User: Which surface of the target does the binder cover? The target is a FeoA-like domain protein from Methanocorpusculum, and the binder is a nanobody, numbered sequentially along its chain.

Target: MQNASVRLCDIPAGRSASVLGFIDGTNFGFRSRLLELGLTRGCRVRVTGCAPLGDPMMISVRGCQLAIRKDDAADICVAAV

Starting nanobody: DVQLVESGGGSVQAGGSLRLSCAASGRTLSRYFFAWFRQAPGKEREFVVAISWSGGYTSYADSVKGRFTISVDNAKDTVYLQMNSLKPEDTAVYYCAASRFMTANASAYDYWGLGTQVTVSS

Here is the predicted structure of the unmutated complex.
Amino acid sequence: MQNASVRLCDIPAGRSASVLGFIDGTNFGFRSRLLELGLTRGCRVRVTGCAPLGDPMMISVRGCQLAIRKDDAADICVAAV
Amino acid sequence: DVQLVESGGGSVQAGGSLRLSCAASGRTLSRYFFAWFRQAPGKEREFVVAISWSGGYTSYADSVKGRFTISVDNAKDTVYLQMNSLKPEDTAVYYCAASRFMTANASAYDYWGLGTQVTVSS
């Protein structure tokens, strides 16, 4: 499948991805908070950077900037754009 | 599953300094970003600054850059906010908050302290 599912943590800075969902076992509170911030299925997320040590990564969602740990970003399934 | 207790607030004249502490307890503190927000009477809660638990990543509101410094002491599980060159506009209740992501949006933070009052007089 050309759109093989990858994780948000695997998307390099400067690239975008579309949210597909979350892996099984994702922390309920974390998932709920992400959904409230608009990380819903089909949402475009742009990876805007990464801290010098490679973690956290910075993303833009609906014009809002936020930082997220790569371990947490690994729970988010995406399609590269 | 994180508890936050602020301390160090008080009254100071403009140009003065204060250091706030946020004592954190709970499991997996290393997975959280910690932030200070403030709220003046009649105003919305405003983002001040945030830091990763490791201390390696910070983000400051423009209004406090160069005057405030955030830090973490992992041995004491405490987040500090050093506030220098204080102005009357900095008068507010200061809240410590924690979240799995760092953002200026207060609604994204899961855990909050009860706040500590900072009063800066002319």

Reply: It covers a helix bearing the target's Phe30, Arg33, Leu34 and Leu37, a neighbouring strand from Cys64 to Ile68, and nearby Pro56, Arg69 and Asp72. All structures and binding outcomes here are computed predictions, not measurements. Each mutant is compared with the reference, the best design so far.

User: Assume the nanobody's phenylalanine 33 to leucine and serine 107 to aspartate are introduced. Is binding predicted to drop?

Reply: Yes, sharply. Phe33, in CDR1, rests on the target's Pro56, Ala67, Ile68 and Arg69, while Ser107, in CDR3, makes a backbone hydrogen bond to target Arg33. The mutant has no reliable placement, so its contacts are unknown.

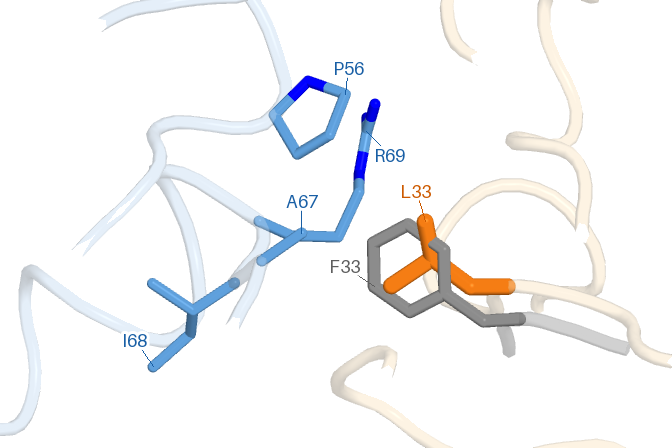
Phenylalanine 33 to leucine beside Pro56, Ala67, Ile68 and Arg69, with the old side chain gray, the new orange and target residues blue. Only one of the repeated predictions is pictured each time, with dashes for its possible hydrogen bonds; the description keeps to bonds found in a majority of the models.

User: Does phenylalanine 33 to leucine with serine 107 to leucine lose affinity?

Reply: Yes, a large loss is predicted, again without a dependable pose. Both a charged and a greasy residue at 107 give this result, casting suspicion on the shared Leu33.

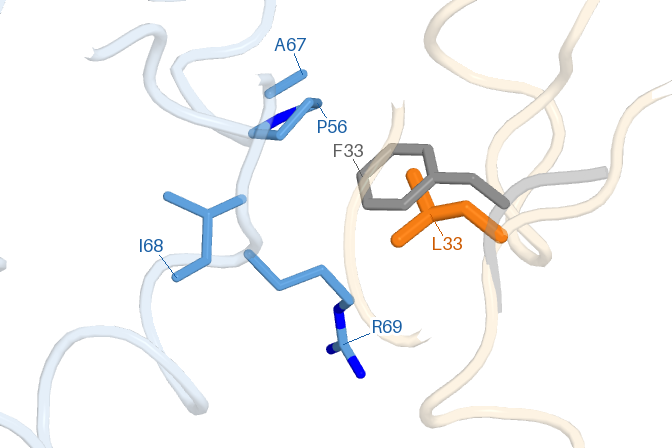
Phenylalanine 33 to leucine near target Pro56 and Ala67 to Arg69.

User: What is your verdict on phenylalanine 33 to tryptophan with tyrosine 109 to aspartate: help, hindrance or neither?

Reply: A major predicted hindrance, leaving the docking uncertain. Tyr109 in CDR3 only grazes target Arg33. Tryptophan may be too bulky for Phe33's place, though the mutations aren't separated.

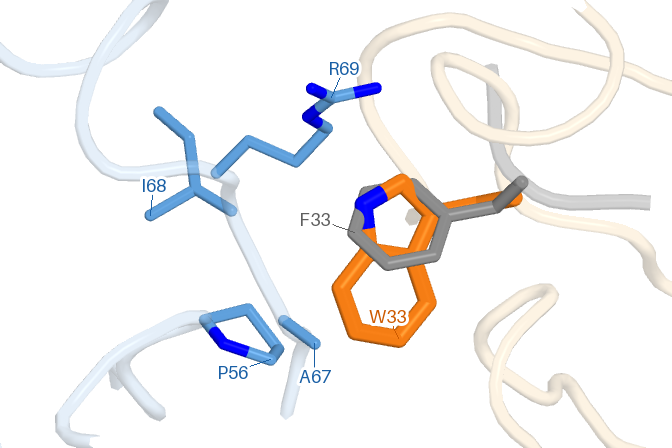
Phenylalanine 33 to tryptophan near target Pro56 and Ala67 to Arg69.

User: Would you expect arginine 100 to tyrosine with tyrosine 109 to tryptophan to destabilise the complex?

Reply: No, predicted stability stays about the same. Arg100 in CDR3 lies against target Phe30 and forms a salt bridge with Asp72. Tyrosine keeps Phe30, meets Gly29 and hydrogen-bonds to Asn27, perhaps offsetting the lost bridge. Trp109 remains peripheral.

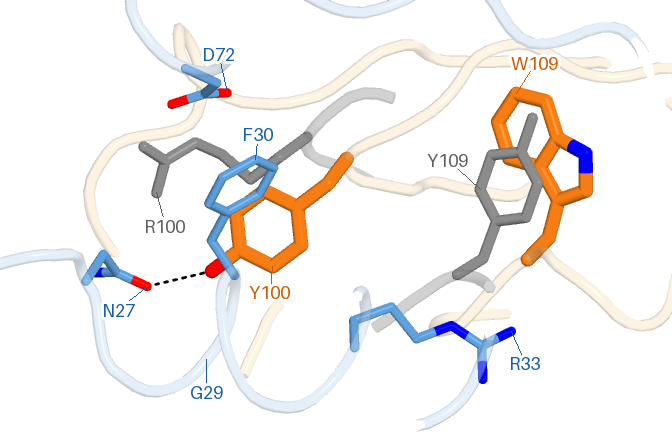
Arginine 100 to tyrosine and tyrosine 109 to tryptophan, with target Asn27, Phe30, Arg33 and Asp72.

User: Does threonine 103 to isoleucine with alanine 108 to leucine improve binding?

Reply: Yes, predicted binding improves, and this becomes the reference. Both original CDR3 residues hardly reach the target. Ile103 now packs against its Leu37 and Leu66, and Leu108 against Leu37. Covering these leucines probably outweighs losing Ser107's hydrogen bond, while the nanobody's Phe101 trades target Leu37 for Leu66.

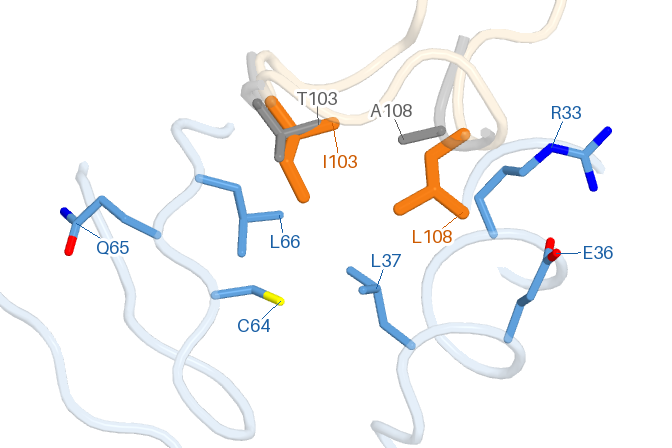
Threonine 103 to isoleucine and alanine 108 to leucine around target Leu37 and Leu66.

User: Does phenylalanine 33 to leucine alone do anything to binding?

Reply: Yes, it greatly weakens predicted binding, and no convincing pose emerges. This mutation is therefore damaging by itself. Leucine presumably cannot replace the flat ring spanning target Pro56 and Ala67 to Arg69.

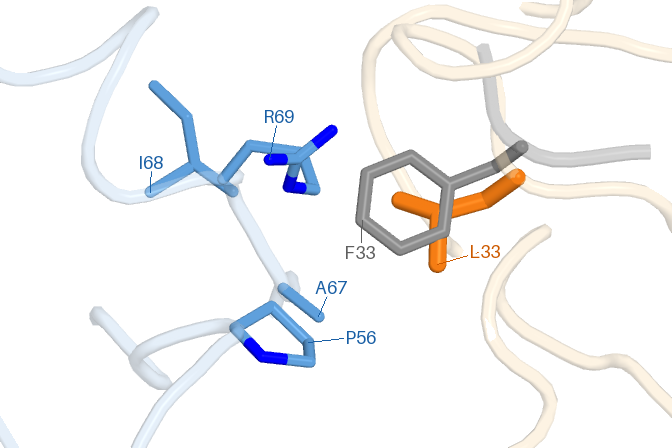
Phenylalanine 33 to leucine, with target Pro56, Ala67, Ile68 and Arg69.

User: Assume arginine 100 to asparagine and isoleucine 103 to leucine. Is binding predicted to drop?

Reply: Yes, steeply, with no trustworthy pose. Asparagine may be too short for Arg100's contacts with target Asn27, Phe30 and Asp72, or leucine's different branching may fit Leu37 and Leu66 poorly.

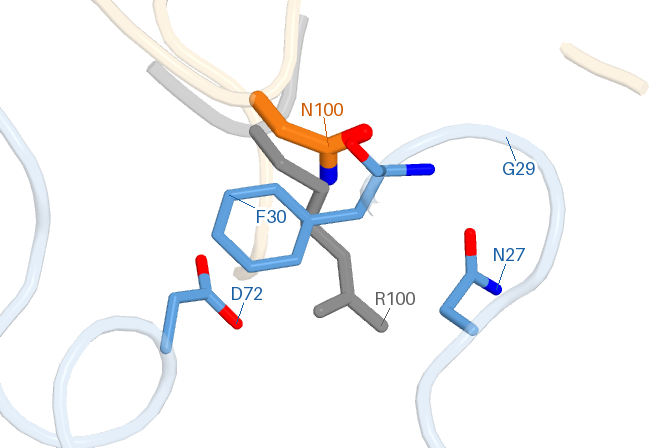
Arginine 100 to asparagine near target Asn27, Phe30 and Asp72.

User: Does arginine 31 to glycine with phenylalanine 101 to histidine lose affinity?

Reply: Yes, predicted affinity falls heavily and the placement becomes unclear. Arg31 in CDR1 pairs with target Asp72. Phe101 nestles among the target's Phe30, Arg33, Leu34, Leu66 and Ile68, a largely hydrophobic pocket that plausibly disfavors polar histidine, although glycine may contribute.

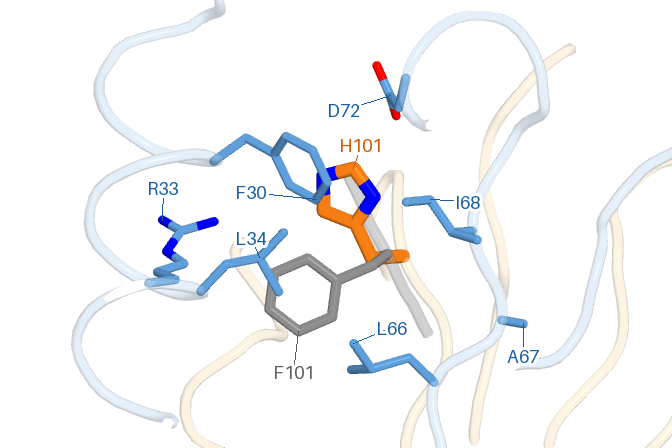
Phenylalanine 101 to histidine among target Phe30, Leu34, Leu66 and Ile68.

User: What is your verdict on arginine 31 to proline with serine 107 to arginine?

Reply: Neither help nor hindrance, as predicted. Pro31 gives up the salt bridge to target Asp72 but also removes a positive charge beside target Arg69, and those effects may cancel. Arg107, like the serine, only brushes target Arg33.

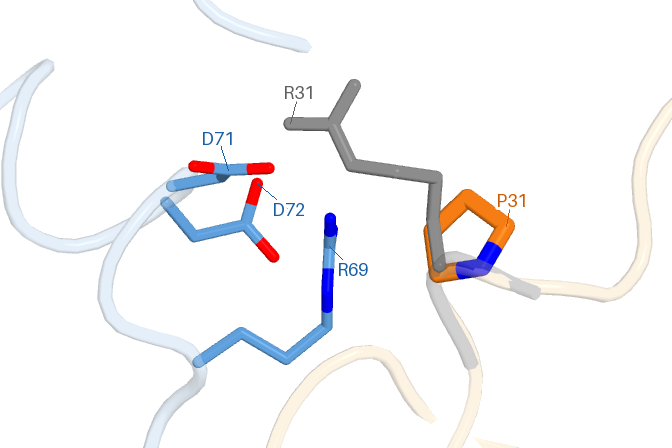
Arginine 31 to proline near target Arg69, Asp71 and Asp72.

User: Would you expect arginine 100 to tryptophan to destabilise the complex?

Reply: No, computed stability is about level. Tryptophan keeps the packing on target Asn27 and Phe30 without the Asp72 salt bridge. As with tyrosine, a large ring seems an adequate substitute.

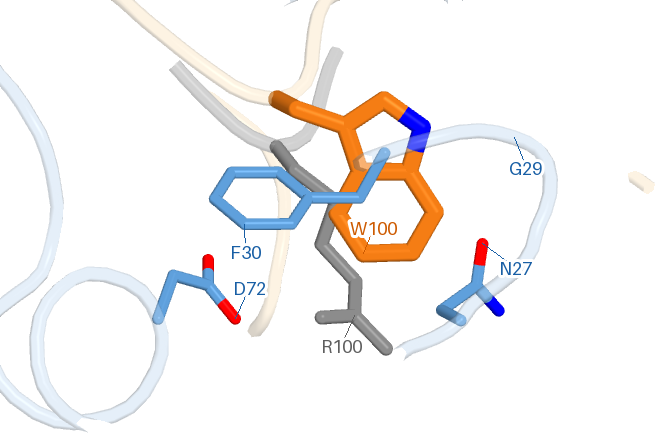
Arginine 100 to tryptophan near target Asn27, Phe30 and Asp72.

User: Does methionine 102 to glutamate improve binding?

Reply: Yes, it is predicted to, and the mutant becomes the reference. Either side chain leaves this CDR3 position hydrogen-bonded to target Ala67, backbone to backbone. Elsewhere, Tyr57 in CDR2 loses contact with target Ala51. The contacts don't explain the gain.

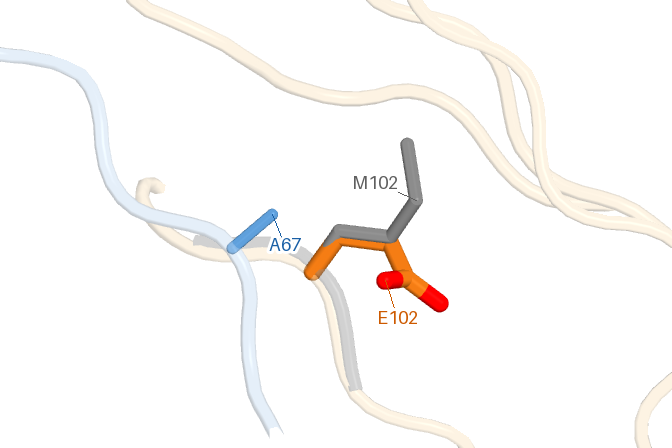
Methionine 102 to glutamate beside target Ala67.

User: Does isoleucine 103 to threonine with leucine 108 to isoleucine do anything to binding?

Reply: Yes, modelled binding is much weaker. Thr103 loses the packing on target Leu37 and Leu66. Ile108 still meets Leu37, but swaps packing on target Arg33 for a backbone hydrogen bond. Reduced hydrophobic coverage is the likely cause.

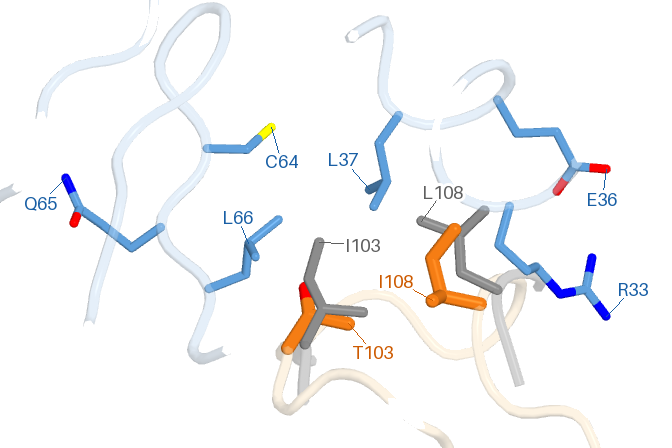
Isoleucine 103 to threonine and leucine 108 to isoleucine, with target Arg33, Leu37 and Leu66.

User: Assume phenylalanine 33 to tryptophan and phenylalanine 101 to tyrosine. Is binding predicted to drop?

Reply: Yes, severely, with no settled pose. Trp33 may crowd the target's Pro56 and Ala67, and Tyr101 would bring a hydroxyl into the greasy pocket. Either could be responsible.

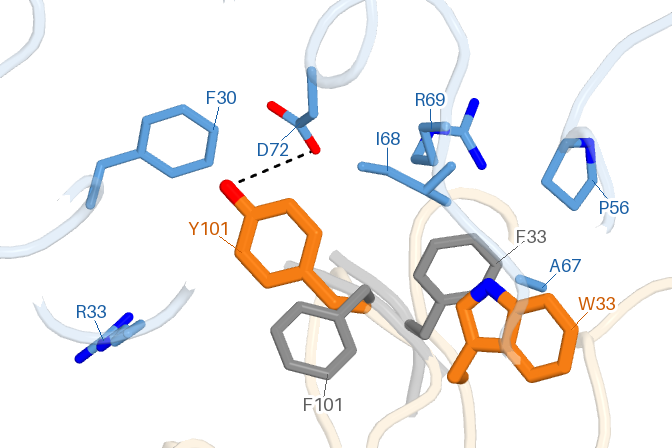
Phenylalanine 33 to tryptophan and phenylalanine 101 to tyrosine, with target Phe30, Pro56, Ala67 and Ile68.

User: Does arginine 100 to glutamine with phenylalanine 101 to leucine lose affinity?

Reply: Yes, predicted affinity declines. Gln100 replaces the salt bridge to target Asp72 with a hydrogen bond and loses Asn27. Leu101 keeps target Phe30, Leu34 and Ile68 but misses Arg33 and Leu66. Ile103 also slips off target Leu37, suggesting a looser loop.

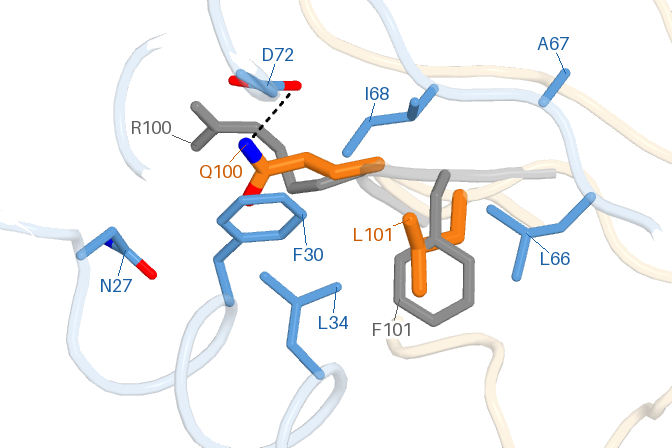
Arginine 100 to glutamine and phenylalanine 101 to leucine, with target Phe30, Leu34, Leu66 and Asp72.

User: What is your verdict on aspartate 110 to tryptophan?

Reply: A predicted hindrance. Asp110 in CDR3 forms a salt bridge with target Arg33. Tryptophan instead lies on the target's Gly29, Phe30 and Arg33, while Arg100 loses its hold on Phe30. The added packing apparently cannot repay those losses.

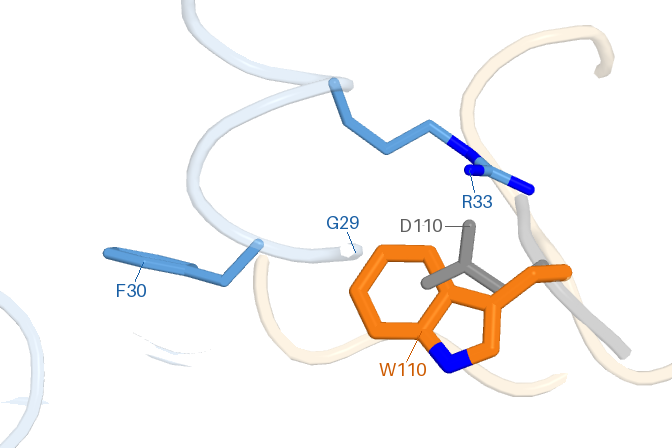
Aspartate 110 to tryptophan near target Gly29, Phe30 and Arg33.

User: Would you expect phenylalanine 33 to tyrosine with arginine 100 to lysine to destabilise the complex?

Reply: Yes, strong destabilisation is predicted, and the pose is uncertain. Even an added hydroxyl may not fit at 33, but lysine could also disturb the contacts with target Asn27 and Asp72.

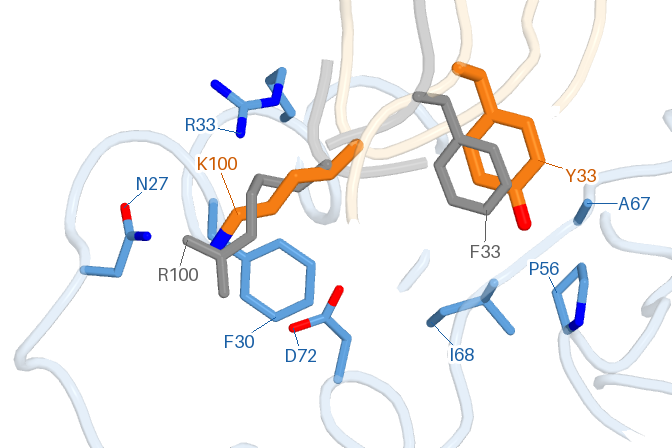
Phenylalanine 33 to tyrosine and arginine 100 to lysine, with target Phe30, Pro56, Ala67 and Asp72.

User: Does alanine 104 to valine with asparagine 105 to isoleucine improve binding?

Reply: Yes, the prediction improves, making this the reference. Neither original CDR3 residue touches the target steadily. Val104 still doesn't, and Ile105 just skims its Leu37 and Cys64. Such light contact explains little, though the branched side chains might stiffen the loop.

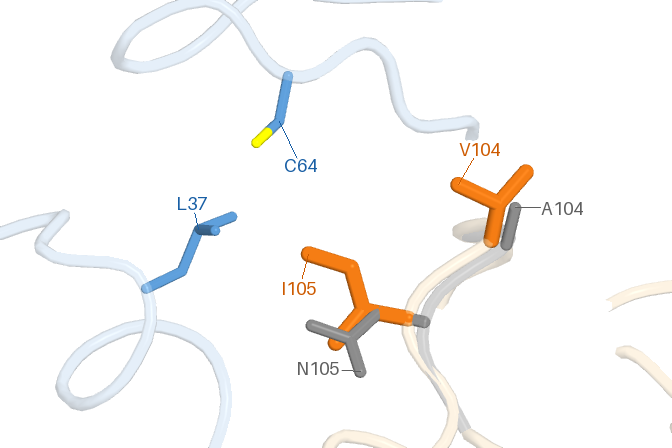
Alanine 104 to valine and asparagine 105 to isoleucine, with target Leu37 and Cys64.

User: Does glycine 56 to asparagine with arginine 100 to lysine do anything to binding?

Reply: Yes, it weakens predicted binding. Gly56 in CDR2 grazes target Ala51, whereas Asn56 hydrogen-bonds to the backbone of target Asp55. Lys100 keeps target Phe30 but loses Asn27 and Asp72. It may offer neither arginine's salt bridge nor a ring's breadth, though Asn56 could share responsibility.

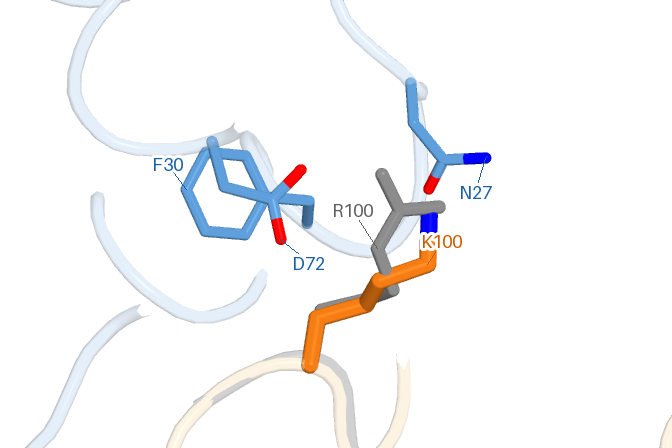
Arginine 100 to lysine near target Asn27, Phe30 and Asp72.

User: Which design is best overall, and what does this target want?

Reply: The best carries Glu102, Ile103, Val104, Ile105 and Leu108. It has a confidently modelled interface and is predicted to bind far better than the starting nanobody.

Final nanobody: DVQLVESGGGSVQAGGSLRLSCAASGRTLSRYFFAWFRQAPGKEREFVVAISWSGGYTSYADSVKGRFTISVDNAKDTVYLQMNSLKPEDTAVYYCAASRFEIVIASLYDYWGLGTQVTVSS

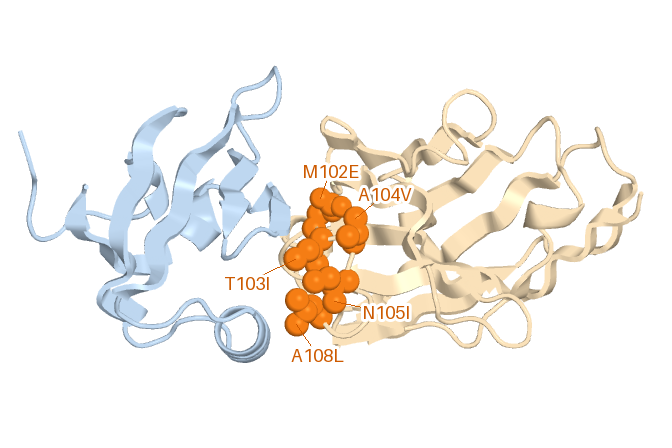
The final complex, with the target pale blue, the nanobody pale orange and side chains differing from the start as orange spheres.

The predictions favor phenylalanine at nanobody position 33, against the target's Pro56 and strand, and at 101, in the pocket between helix and strand. They favor hydrophobic Ile103 and Leu108 together over target Leu37 and Leu66, and Asp110 opposite target Arg33. Glu102 and the Val104 and Ile105 pair also help, for less clear reasons.

Position 100 accepts arginine or a large aromatic ring against target Phe30, and the nanobody's Arg31 and Ser107 appear replaceable. The predictions argue against leucine at 33 and tryptophan at 110. Less certainly, since these mutations come only in pairs, they discourage larger rings at 33, replacing Phe101, threonine at 103, and asparagine, glutamine or lysine at 100.